Q: A phenylalanine juts from a helix on the target, a PTS sugar transporter subunit IIB from Lachnospiraceae. How does a nanobody meet it?

The target is MIRLLRVDDSFLYGKKALLWINATRAKVIVLIDNGLRFDYFAQSLLTMACPPQAELVFLDVEEARAAAGQYRNSREPVLMVAGSFSQLLGLSPSLEGVVRVNVGSVRESSSDELQALKKLREQDMEFEICDLPEDVPVRLE

The starting nanobody is EVQLVESGGGLVQTGDSLRLSCAASGSISSILAAAWFRQAPGKQRELVARVDRDGDTNYADFAKVRFTISRDTAKQTVYLQMSSLRPEDTAVYYCAVFAFRKSYWGQGTQVTVSS

A: The structures and binding effects here, however believable, are all computed rather than measured. Numbering runs sequentially along each chain. That residue, the target's Phe41, lies against the binder's Ala35, Phe37 and Ala96. Nearby, the binder's CDR3 supplies Phe98 for nonpolar packing and Arg101 for a salt bridge.

Q: Suppose someone swaps in Ser30→Arg/Phe98→Thr. Is that an upgrade for binding?

A: No, a predicted downgrade, with no reliable pose. The binder's Ser30, in CDR1, only grazes the target's Arg107, while Phe98 rests on the target's Phe11, Ala42 and Leu45. Charge repulsion or the missing ring could each be responsible.

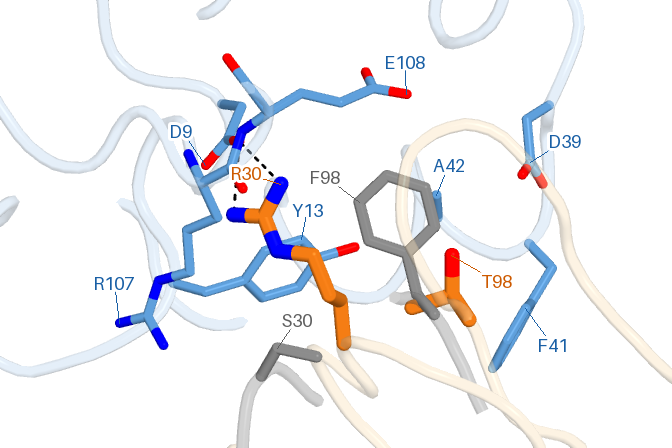
Ser30→Arg/Phe98→Thr, with old side chains gray, new ones orange, and target residues including Phe41, Ala42 and Arg107 blue. Dashes in these pictures mark polar contacts in a single prediction; the description keeps to bonds found in a majority of the models.

Q: Does Ala33→Ile bring about stronger binding than the starting design's?

A: Yes, stronger binding is predicted, and this becomes the running best. In CDR1, alanine reaches only the target's Leu45, whereas isoleucine adds Leu46, probably covering the greasy helix face more fully. Elsewhere, the binder's Arg50 and Phe98 pick up the target's Ala49 and Leu46, while its Ala35 and Asp52 lose the target's Phe41 and Tyr13, respectively.

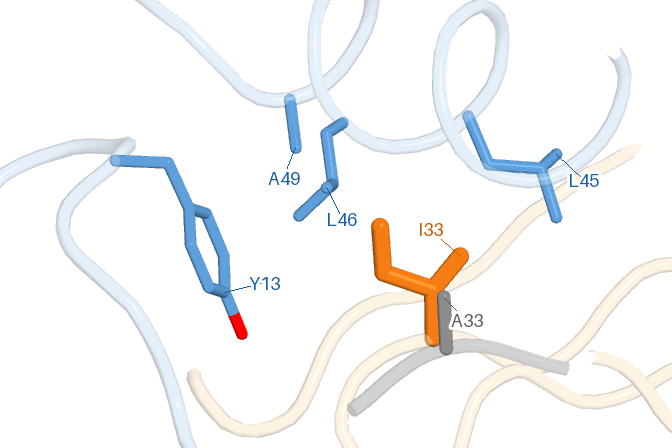
Ala33→Ile beside the target's Tyr13, Leu45, Leu46 and Ala49.

Q: Does the Arg50→Trp/Arg101→Asn mutant gain or lose affinity?

A: It loses much of its predicted affinity and has no dependable pose. In the running best, CDR2's Arg50 lies on the target's Met48 and Ala49, hydrogen-bonding to the Met48 backbone. Arg101 lies along the target's Asp9, Phe11 and Gly83 and pairs with its Asp33 and Glu108. Asparagine is short and neutral, and tryptophan bulky, so either substitution could hurt.

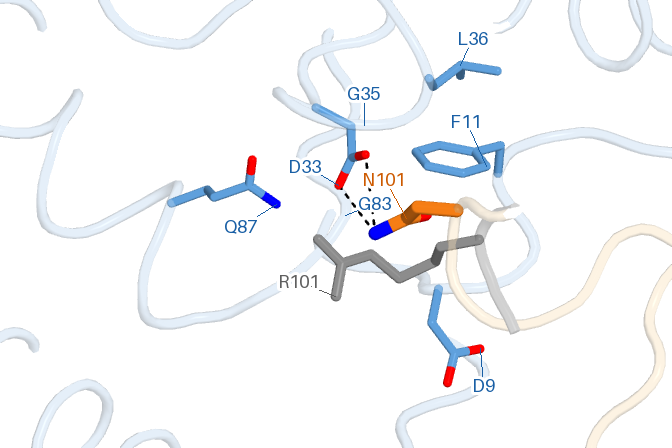
Arg101→Asn near the target's Asp9, Phe11, Asp33 and Gly83.

Q: Is Ser103→Tyr worse at binding than the running best?

A: Yes, far worse in the prediction. This CDR3 serine hydrogen-bonds to the target's Asp39. The mutant has no trustworthy pose, but a large, rigid ring may break that bond and fit poorly in its place.

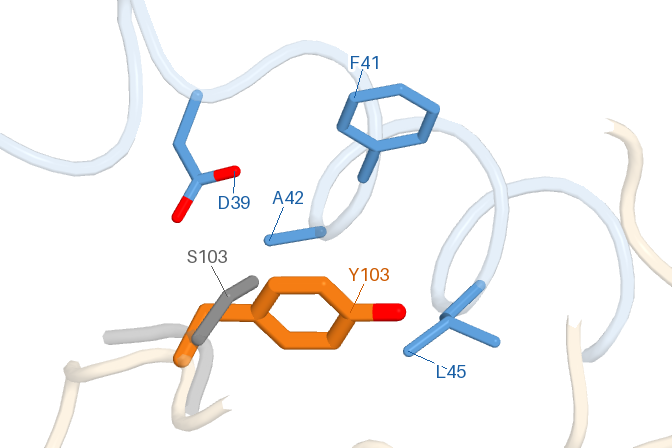
Ser103→Tyr near the target's Asp39, Phe41 and Ala42.

Q: Would Ser27→Gln be an upgrade?

A: No, a large predicted downgrade, without a convincing pose. This CDR1 serine makes no lasting contact with the target, so the contacts leave the drop unexplained.

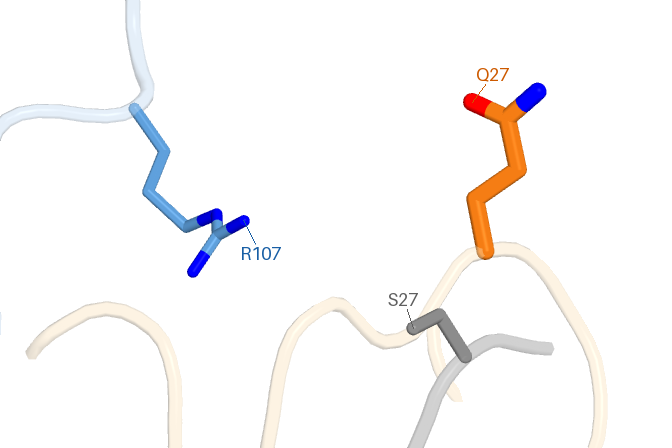
Ser27→Gln, shown with the target's Arg107.

Q: Does Asp54→Tyr strengthen binding?

A: No, predicted binding weakens sharply and the pose becomes uncertain. The aspartate, in CDR2, just brushes the target's Lys15. Lost charge attraction or added bulk might matter, but so faint a contact explains little.

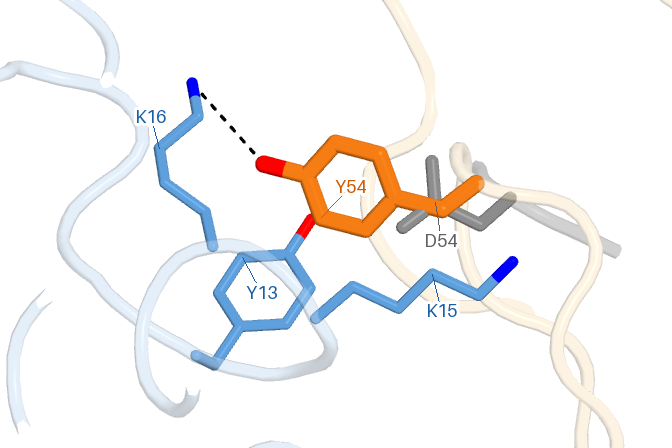
Asp54→Tyr near the target's Tyr13, Lys15 and Lys16.

Q: Does Ser30→Asp/Arg101→Lys gain or lose affinity against the running best?

A: It loses predicted affinity. The binder's Asp30 keeps serine's contact with the target's Arg107 and adds a salt bridge. Lys101 retains arginine's packing and bridge to the target's Asp33, and gains a hydrogen bond to the Gly83 backbone, but loses the bridge to Glu108. The binder's Leu32 and Phe37 also gain contacts. Arginine's broad charged tip may suit this acidic site better, though neither substitution is tested alone.

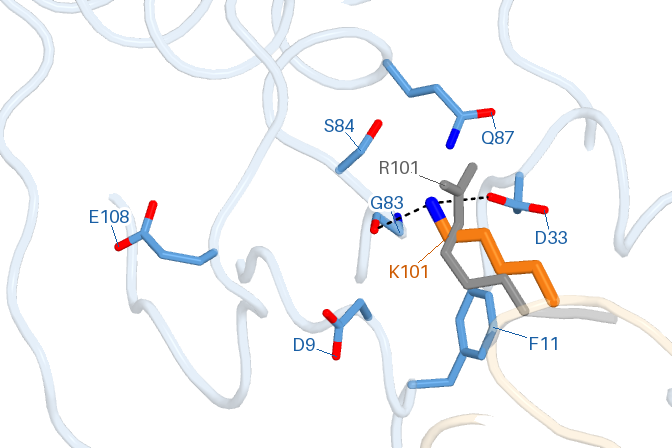
Arg101→Lys among the target's Asp9, Asp33, Gly83 and Glu108.

Q: Is Ser103→Ala worse at binding?

A: Yes, it is predicted to be much worse, with no settled pose. Removing the hydroxyl gives up serine's hydrogen bond to the target's Asp39, and the remaining methyl presumably offers little in exchange.

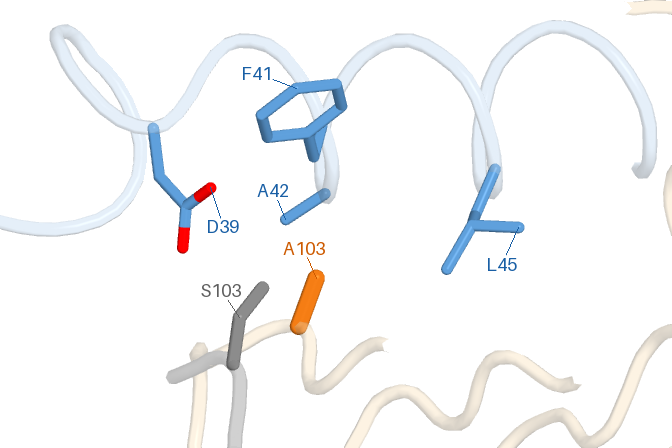
Ser103→Ala near the target's Asp39, Phe41 and Ala42.

Q: Suppose Phe98→Ala goes in. Is that an upgrade?

A: No, a steep predicted downgrade, and no clear pose emerges. In the running best, the ring sits among the target's Phe11, Ala42 and Leu46, and alanine probably leaves that hydrophobic space empty. This time the position changes alone, so the loss can be assigned to it.

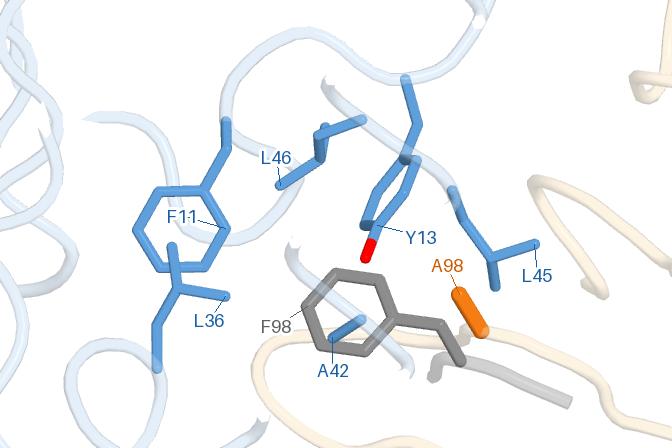
Phe98→Ala among the target's Phe11, Leu36, Ala42 and Leu46.

Q: Does Ser103→Leu bring about stronger binding?

A: Yes, much stronger predicted binding, making it the running best alongside Ile33. Leucine trades the hydrogen bond to the target's Asp39 for packing against its Phe41 and Ala42. The binder's framework joins in, Arg45 meeting the target's Phe41 and Leu47 its Leu45. The hydrogen bond thus seems dispensable when well-fitted nonpolar contact replaces it. Alanine may be too small for that, and tyrosine too large or rigid.

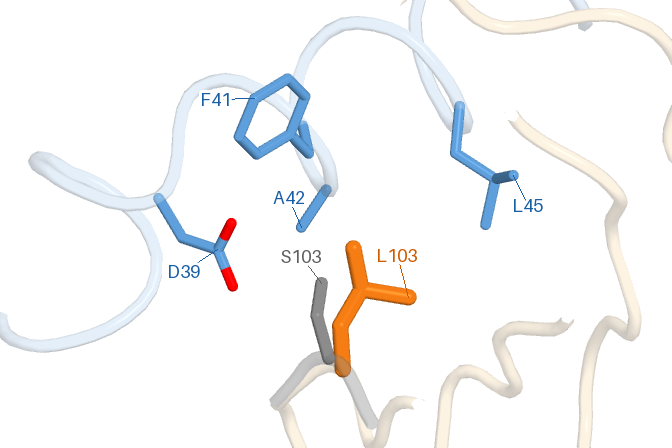
Ser103→Leu beside the target's Asp39, Phe41, Ala42 and Leu45.

Q: Does Arg53→Glu gain or lose affinity?

A: Neither; predicted affinity is about level, and the running best stands. This CDR2 arginine sits near the target's like-charged Arg107. Glutamate removes that pairing but forms no salt bridge and only skims the target's Tyr13, suggesting the repulsion costs little.

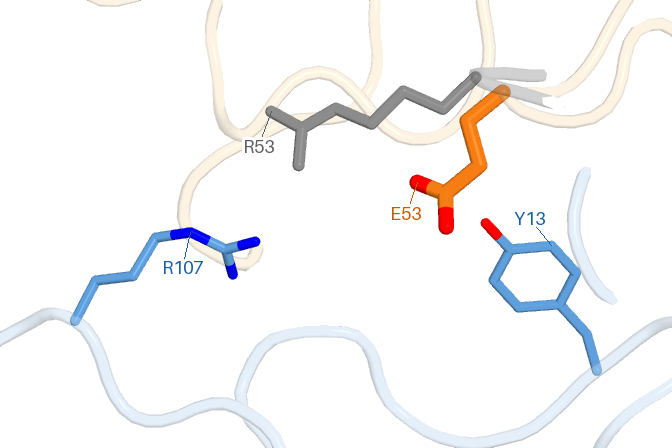
Arg53→Glu with the target's Tyr13 and Arg107.

Q: Is Phe98→Val/Leu103→Phe worse than the running best?

A: Yes, far worse as modelled, with no credible pose. Valine shrinks the side chain covering the target's Phe11, Ala42 and Leu45, while phenylalanine enlarges the one against its Phe41 and Ala42. Both remain hydrophobic, so shape probably matters. The blame cannot be divided, though each echoes an earlier loss at its position.

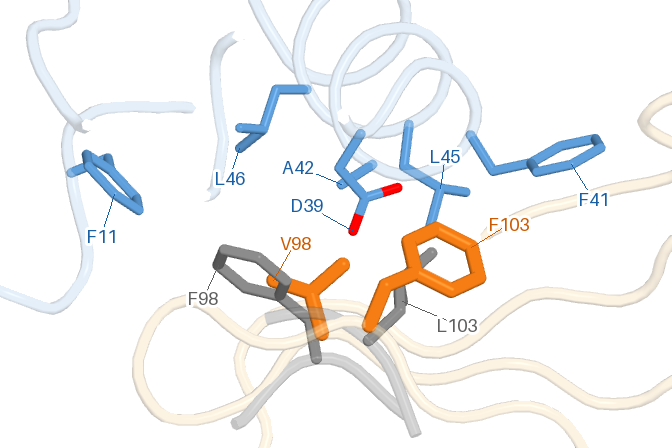
Phe98→Val/Leu103→Phe near the target's Phe11, Phe41, Ala42 and Leu45.

Q: Would swapping in Leu32→Ser/Ile33→Leu be an upgrade?

A: Yes, a predicted upgrade, and both CDR1 substitutions enter the running best. Ser32 gives up leucine's contact with the target's Ser10 and just grazes its Tyr13. Leu33, like isoleucine, rests on the target's Tyr13 and Leu45. Elsewhere, the binder's Phe98 reaches the target's Ser10, and Arg101 gains Ser84 and a backbone-to-backbone hydrogen bond with Asp9. The binder's Arg53 no longer sits close to the target's Arg107, and its Asp56 loses a salt bridge to the target's Lys15. CDR3 may be seating more snugly, but neither substitution can take sole credit.

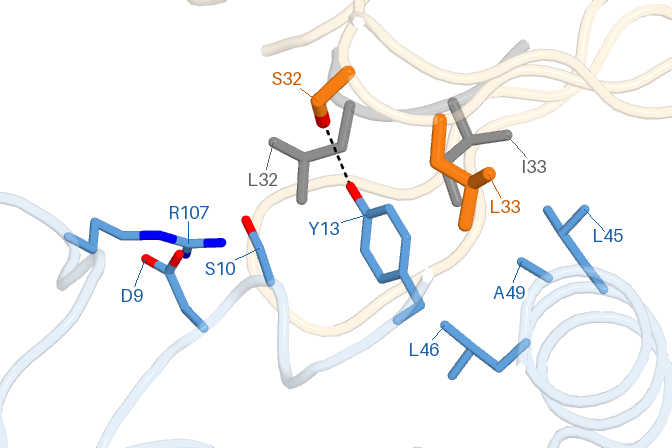
Leu32→Ser/Ile33→Leu near the target's Ser10, Tyr13 and Leu45.

Q: Does Tyr59→Lys strengthen binding?

A: No; predicted binding roughly matches the running best, which stays unchanged. Either side chain at this CDR2 position makes only glancing contact with the target's Met48, so little seems to be at stake.

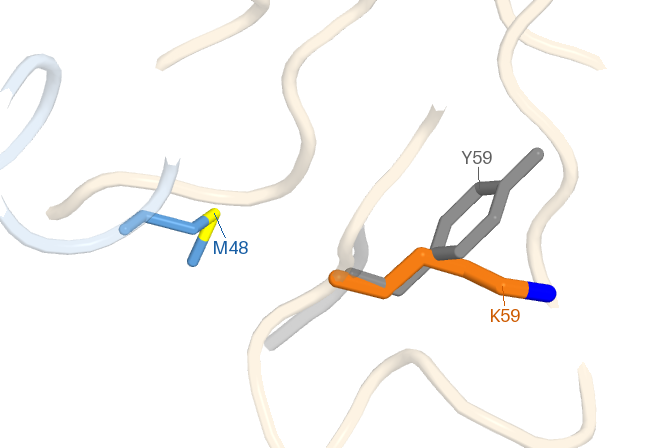
Tyr59→Lys with the target's Met48.

Q: Does Arg50→Asp/Arg101→Phe gain or lose affinity?

A: It loses heavily in predicted affinity and has no firm pose. The binder's Arg50 stretches over the target's Leu45, Met48 and Ala49, which short, charged aspartate seems ill suited to cover. Phenylalanine cannot reproduce Arg101's salt bridge to the target's Asp33. Either could explain the drop.

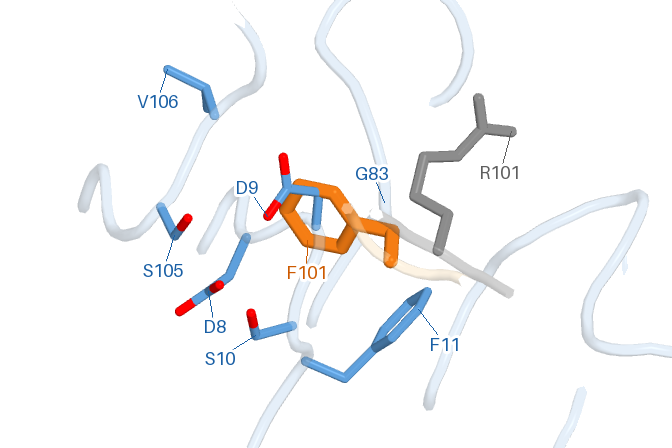
Arg101→Phe, with the mutant laid onto the earlier design's pose, near the target's Asp8, Asp9, Phe11 and Gly83.

Q: Which design is best overall?

A: The one carrying Leu32→Ser/Ala33→Leu/Ser103→Leu. It is predicted to bind far better than the start, with a confidently modelled interface.

Its sequence is EVQLVESGGGLVQTGDSLRLSCAASGSISSISLAAWFRQAPGKQRELVARVDRDGDTNYADFAKVRFTISRDTAKQTVYLQMSSLRPEDTAVYYCAVFAFRKLYWGQGTQVTVSS

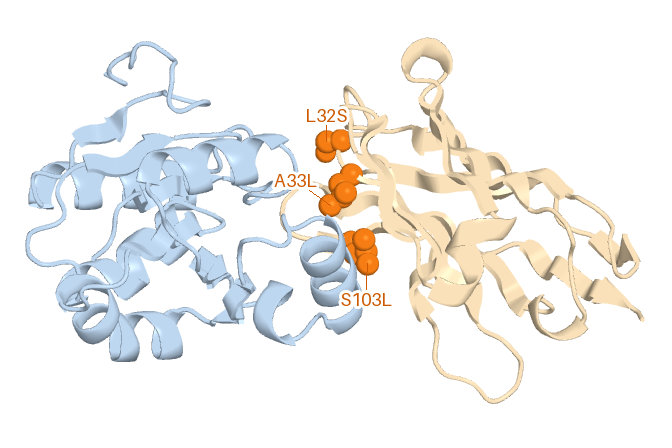
The final complex, with the target pale blue, the binder pale orange and side chains that differ from the start as orange spheres.

Q: What does this target want from a binder?

A: The predictions favor close nonpolar coverage of its helix. The target's Phe41 is surrounded by the binder's Phe37, Arg45, Leu103 and Trp105, and leucine is the best side chain tried at 103. Binder position 33 prefers a larger aliphatic residue against the target's Tyr13 and Leu45, with leucine doing best in combination with Ser32. The binder's Phe98 supplies a ring spanning the target's Phe11, Leu36, Ala42 and Leu46.

They also favor keeping the binder's Arg101, paired with the target's Asp33, and Arg50, lying over its Leu45, Met48 and Ala49, although neither is changed alone. In the binder, they argue against shrinking Phe98, putting alanine or an aromatic ring at 103, and introducing Gln27 or Tyr54, even though those last two positions have little or no contact. The charge changes at binder positions 53 and 59 bring no predicted gain.